# Swapping residues in a nanobody against a Streptomyces protein

The target was a 4'-phosphopantetheinyl transferase domain-containing protein from Streptomyces.

Target sequence: MDTPSQALALVVPTRVPTPYDPLWGHWLTPAEISFSHGFRRACEHLAARKAAKEAVARLLGCPADPRTWHAMEVHRVPGTAPTMALHGAPAQRLQNLRLPQPGISLTHANGYAAALAWFPARSAET

Starting nanobody, numbered sequentially along the chain: QVQLVESGGGLVQAGGSLRLSCAASGFTFSDYRMAWFRRAPGKEREFVAAISYNGRRTFYTDSVKGRFTISRDHAKNTVSLQMNSLRPEDTAVYYCATEEDYSDDNYWGQGTRVTVSA

In silico complex, binder last:
């Protein structure tokens, strides 16, 4: 099985909409957009969520389209790592491939948003 | 160093009111969304309320809508939770939090205990 164990995505700051542009709905759920608008630097938070979805889609081999993006949602609970909730086709792909729920990490540095997605290490399944 | 210090908890009878306060320091308060969470005995922390960086948007979990009001004061670097019509099921430790995407750590206060007696 040649499924990748991790994937990285970057979002370039000059290539994203302004924070209140409705175009963000192409990638993000209303909840993700509302959460991000809670911050003065909303664009960084929006871009980080876009990057997280791109990383998970690359990890799972899902197509880069709105149905994929809206079947994913980044959740944050303070004091815990961010998580990616998966539904629809992405969730079905995990089940079909018998893969565990992927982890995600978000960051913003030097004007870029980045996300890493990975599968936890596994030894065997029965 | 980020510090969040909650106050205003206590014992109150059902139907009563309390006002919680959170003093914030060590970060640019006016840039951040602020939230209140609570943990009831034997349960996980749950979201209660949040307020946008500029105070113009507020969000509440369904069980507190119409009873609780979140607000912020940028001159004092405080966020507050006015809790009215309290019920025994509101009994919990209440935590002030700021949410930050740039690091693995989110910042919590120490919590303030609210006990609502029947």

All structures and effects on binding described here were computed, and none was measured in an experiment.

Variant 1. The binder's swaps were Y to W at position 53, E to W at 99 and D to E at 101. Y53 had touched target G38, F39 and R40, E99 had rested on target F35 and P78, and D101 had formed salt bridges with target R49 and R76. The variant was expected to be a weaker binder than the starting design, which remained the current lead. No reliable binding arrangement emerged to explain why.

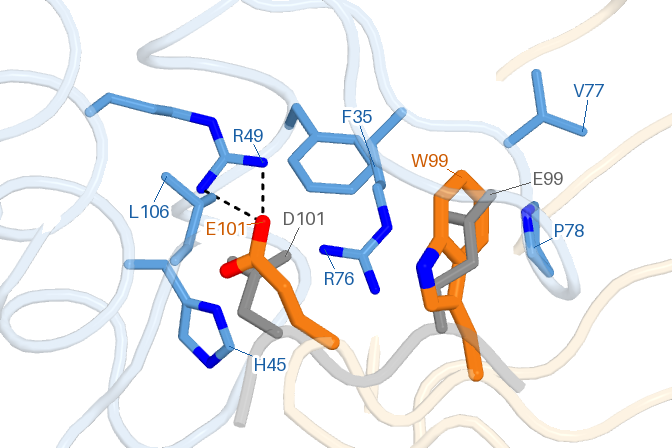
D to E at 101 and E to W at 99 near target F35, R49 and R76, with old side chains gray, new ones orange and target residues blue. Dashes in these pictures mark polar contacts in a single prediction; a bond that most other predictions lack is treated as absent in the text.

Variant 2. This variant swapped S to N at position 30, S to L at 52 and N to H at 106. The backbone of S30 had hydrogen-bonded to target R40, S52 had lain against target G38, and N106 had hydrogen-bonded to target R76. A much weaker binder than the starting design was expected. Its placement was uncertain, though leucine may have been too bulky beside the target's backbone.

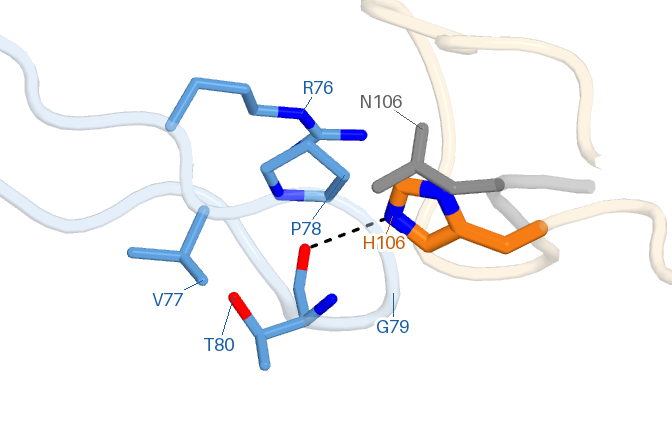
N to H at 106 beside target R76, P78 and G79.

Variant 3. The swaps were R to M at position 33, S to G at 52 and D to E at 101. R33 in CDR1 had touched target F35, G38 and F39, S52 in CDR2 had met target G38, and D101 in CDR3 had engaged target H45, R49 and R76. Expected to be a much stronger binder, this variant became the current lead, carrying all three swaps forward.

M33 lay against target G38 and F39, while G52 only grazed G38. E101 kept the aspartate's partners and also reached target F39. The binder's framework gained contacts with target V77, P78 and G79, although CDR1 lost backbone hydrogen bonds to target G38 and R40. Uncharged methionine may have suited the nonpolar surface, and glutamate offered more reach, but no swap could be credited alone.

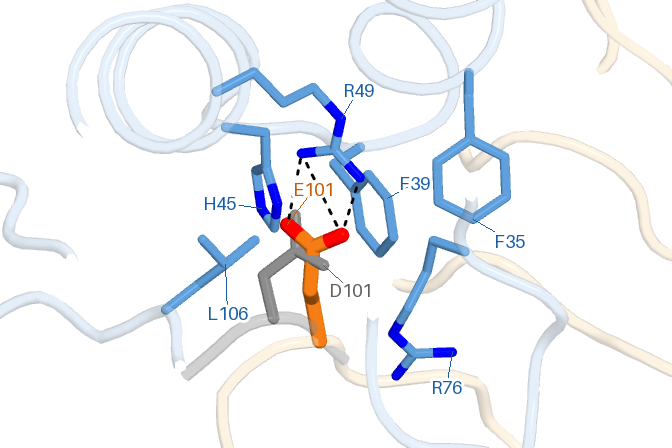
D to E at 101 among target F39, H45, R49 and R76.

Variant 4. Next came M to D at position 33, Y to R at 53 and F to D at 59. M33 had covered target G38 and F39, Y53 target F39 and R40, and F59 target S34 and F35. The result was expected to be a far weaker binder than the current lead. It could not be placed reliably, perhaps because charges had replaced side chains that covered the target's aromatic rings.

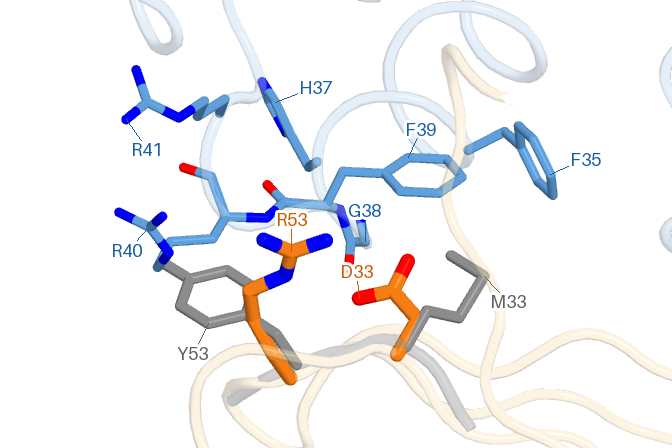
Y to R at 53 and M to D at 33, overlaid on the lead's pose near target G38, F39 and R40.

Variant 5. CDR3 received E to L at positions 99 and 101 and Y to D at 102. Both glutamates had paired with target R76, E101 also with R49, and Y102 had nestled against target H45, A48 and L106 through H108. The prediction was a much weaker binder. L99 still touched target P78, L101 made only a backbone hydrogen bond to target R76, and D102 had no lasting partner. Losing salt bridges and aromatic packing together was the likely cost.

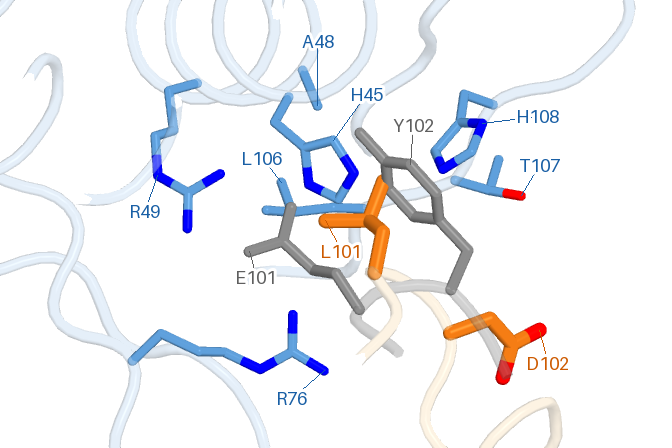
E to L at 101 and Y to D at 102 near target H45, R49, R76 and H108.

Variant 6. Y to I at position 53 accompanied E to D at both 99 and 101. Y53 had leaned on target F39 and R40, and both glutamates had reached target R76. This variant was expected to bind far more weakly than the current lead, and its geometry was unresolved. Since the charges were preserved, the shorter acids or the missing ring may have been responsible.

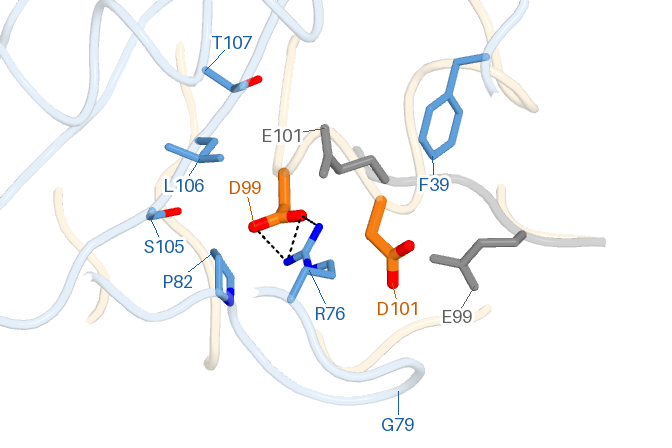
E to D at 101 and 99, with target F39, R76 and L106.

Variant 7. The swaps were Y to R at position 53, E to Y at 100 and E to N at 101. Y53 had touched target F39 and R40, the backbone of E100 had bonded to target R76, and E101 had paired with target R49 and R76. A much weaker binder was expected. No dependable complex emerged, but adding an arginine while removing acids plausibly suited this arginine-rich site poorly.

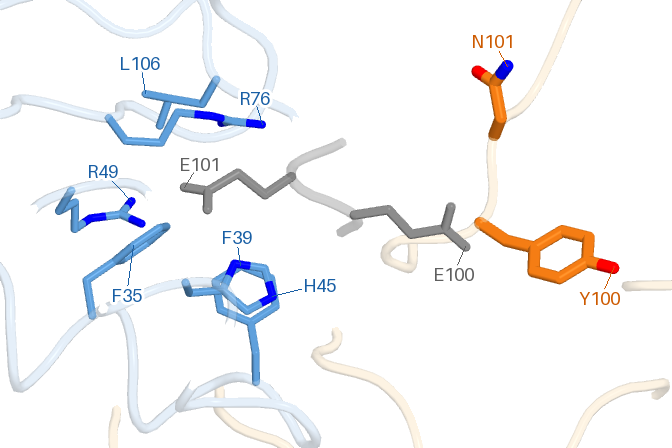
E to N at 101 and E to Y at 100, overlaid on the lead's pose near target H45, R49 and R76.

Variant 8. This one combined R to A at position 57, E to M at 99 and E to F at 101. R57 had hydrogen-bonded to target H37, and both glutamates had formed salt bridges with target R76. It was expected to be a far weaker binder. Its contacts were uncertain, though none of the new side chains could have replaced those polar interactions.

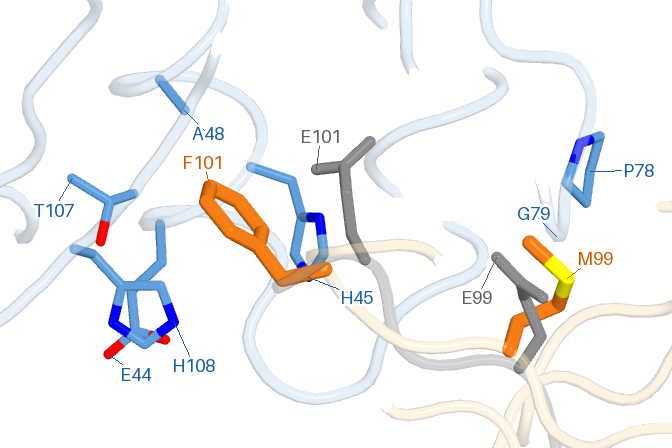
E to F at 101 and E to M at 99, with target H45, P78 and H108.

Variant 9. G to D at position 52 joined Y to N at 53 and Y to H at 102. G52 had brushed target G38, Y53 had met target F39 and R40, and Y102 had spanned the target's helix at H45 and strand at L106 through H108. Predicted binding fell sharply. The modelled placement was unreliable; possible causes included crowding at 52 and less packing surface at 53 and 102.

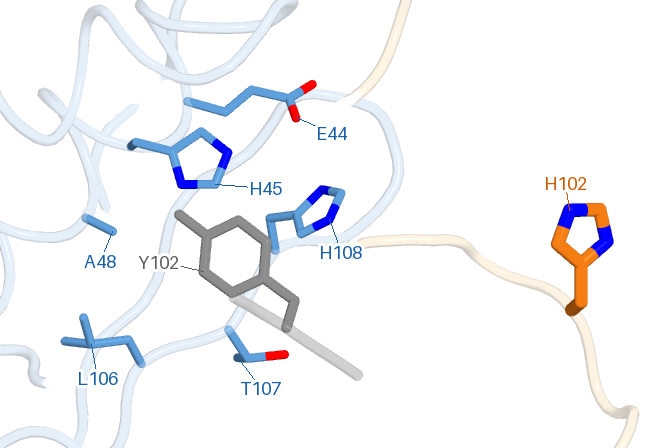
Y to H at 102, overlaid on the lead's pose near target E44, H45 and H108.

Variant 10. The swaps were S to D at position 30, Y to W at 53 and E to W at 99. S30 had lacked a stable partner, Y53 had engaged target G38, F39 and R40, and E99 had contacted target R76 and P78. The variant was expected to be a stronger binder and became the current lead, with all three swaps kept.

D30 remained unengaged. W53 added packing against target G38 and a hydrogen bond to the backbone of target F39. W99 gave up a salt bridge but lay against target F35, F39, R76 and P78, so the broader rings probably helped by covering more surface. Both tryptophans had also appeared in variant 1, which differed from this design only at 30, 33 and 52. Their value may therefore have depended on the surrounding binder residues.

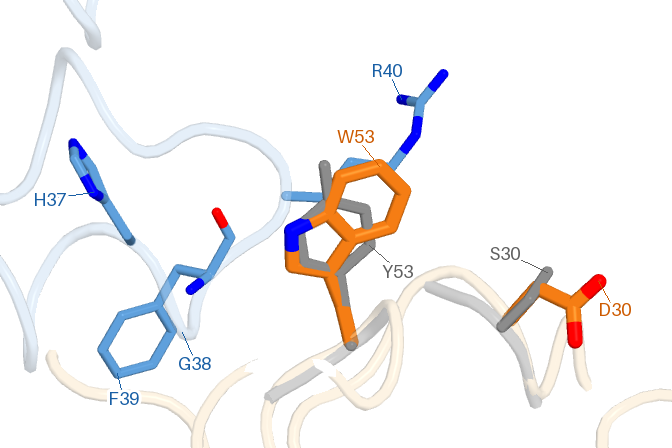
Y to W at 53 and S to D at 30, with target G38, F39 and R40.

Variant 11. Here W to L at position 53 came with W to I at 99 and Y to N at 102. Both tryptophans had touched target F39, and Y102 had hydrogen-bonded to the backbone of target E44. Against the new lead, a much weaker binder was expected. No trustworthy arrangement was found, possibly because the smaller side chains could not cover what the rings had.

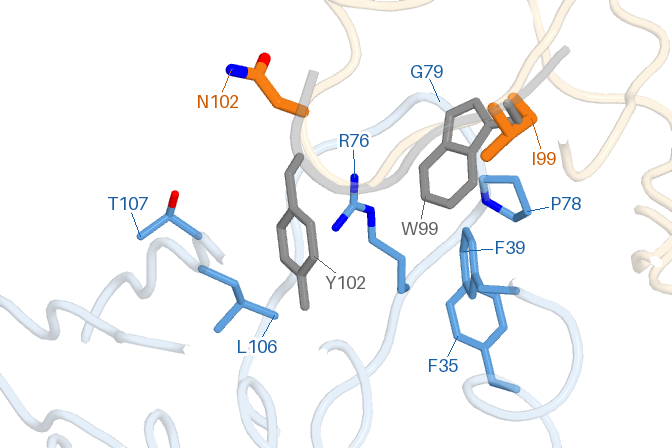
Y to N at 102 and W to I at 99, with target F35, F39 and L106.

Variant 12. This variant swapped R to T at position 57, F to N at 59 and Y to W at 102. R57 had touched target H37 and G38, F59 target S34 and F35, and Y102 the target patch around E44 and H108. It was expected to be a far weaker binder. T57 and N59 made no persistent contacts, and binder F47 lost target V77 and P78. W102 kept the tyrosine's packing but not its hydrogen bond. These losses apparently outweighed new CDR1 contacts with target F35, F39 and R40.

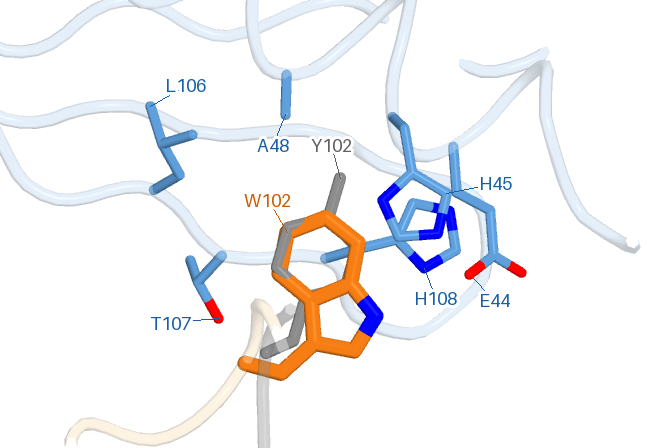
Y to W at 102 among target E44, H45, A48 and H108.

Variant 13. D to N at position 31 was combined with R to T at 57 and E to L at 101. D31 had formed a salt bridge with target R40, R57 had bonded to target H37, and E101 had paired with target R49 and R76. Much weaker binding was predicted. The structure was uncertain, but removing acids that faced target arginines was a plausible cause.

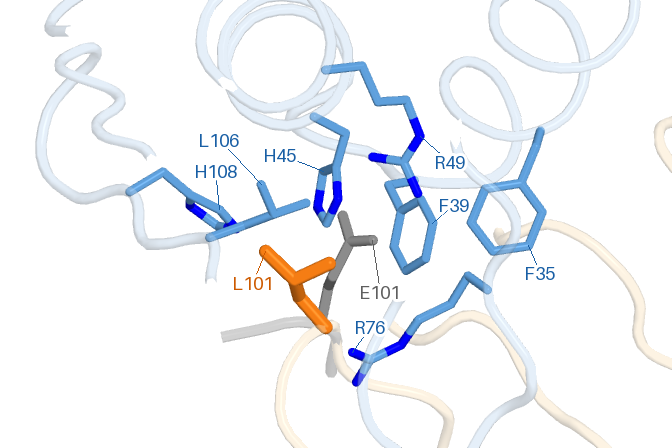
E to L at 101 near target H45, R49 and R76.

Variant 14. The swaps were W to T at position 53, F to L at 59 and W to M at 99. Between them, these rings had covered target S34, F35, G38, F39, R40, R76 and P78. The variant was expected to be a much weaker binder than the current lead. It could not be positioned with confidence, and smaller side chains may have left the target's phenylalanines poorly covered.

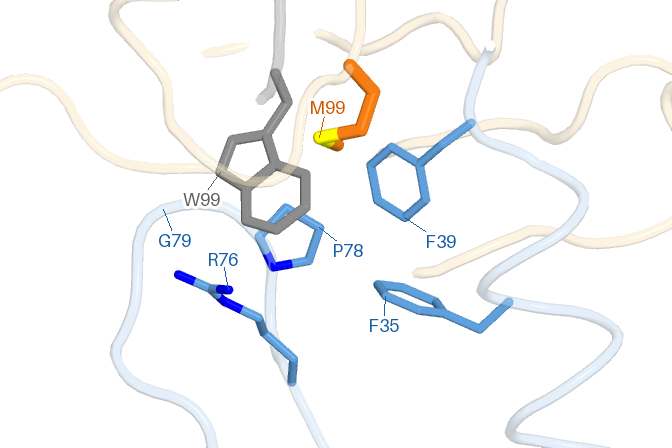
W to M at 99 near target F35, F39 and P78.

Variant 15. R to H at position 57 came with F to M at 59 and E to Y at 101. R57 had met target H37, F59 target S34 and F35, and E101 target F39, H45, R49 and R76. The expectation was a far weaker binder. No reliable contacts were available to explain it, although tyrosine lacked the charge needed for the salt bridges.

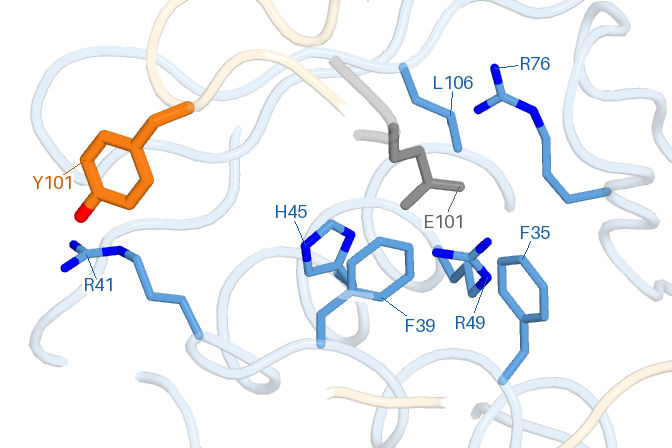
E to Y at 101, overlaid on the lead's pose near target H45, R49 and R76.

Variant 16. This variant swapped R to L at position 57, W to Y at 99 and E to L at 101. R57 had bonded to target H37, W99 had covered target F35, F39, R76 and P78, and E101 had paired with target R49 and R76. It was expected to be a much weaker binder. The nanobody shifted, leaving L57 only skimming the surface and L101 without a steady partner. Y99 lost target R76 but kept its other contacts. The missing salt bridges probably contributed.

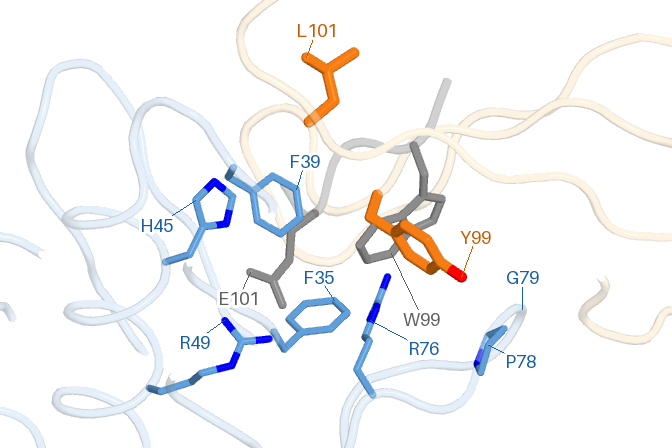
W to Y at 99 and E to L at 101 near target F35, F39, R49 and R76.

The best design overall was variant 10, expected to be a much stronger binder than the starting nanobody, with a confidently modelled interface. It carried S to D at position 30, R to M at 33, S to G at 52, Y to W at 53, E to W at 99 and D to E at 101.

Final sequence: QVQLVESGGGLVQAGGSLRLSCAASGFTFDDYMMAWFRRAPGKEREFVAAIGWNGRRTFYTDSVKGRFTISRDHAKNTVSLQMNSLRPEDTAVYYCATWEEYSDDNYWGQGTRVTVSA

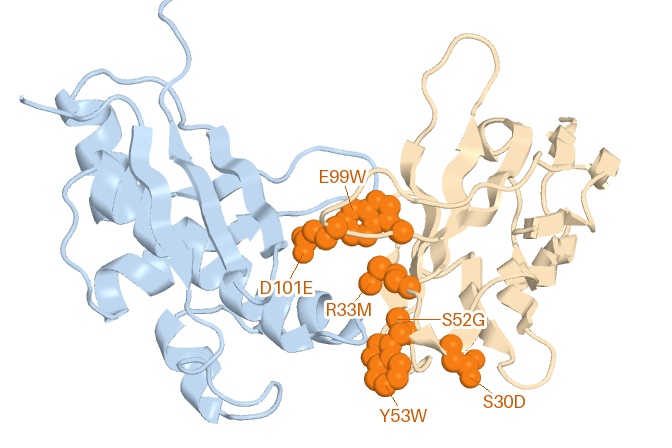
The whole final complex, with the target pale blue, the binder pale orange and the side chains that differ from the start as orange spheres.

Against this target, the predictions favored broad aromatic packing alongside well-placed acids. Binder W53, W99, F59 and M33 covered the target surface around F35, G38 and F39, while framework F37 and F47 met the target loop around P78. Binder Y102 supplied a ring between the target's helix and strand, plus a hydrogen bond to the backbone of target E44. Among polar residues, the models favored glutamate at 101 facing target H45, R49 and R76, and retained D31 facing target R40 and R57 facing target H37.

The predictions disfavored combinations that removed the acid at 101, shrank the rings at 53, 59, 99 or 102, replaced R57, put a larger side chain at 52, or introduced charges at 33, 53 and 59. Because every variant carried several swaps, these preferences were better supported for combinations than for any single position.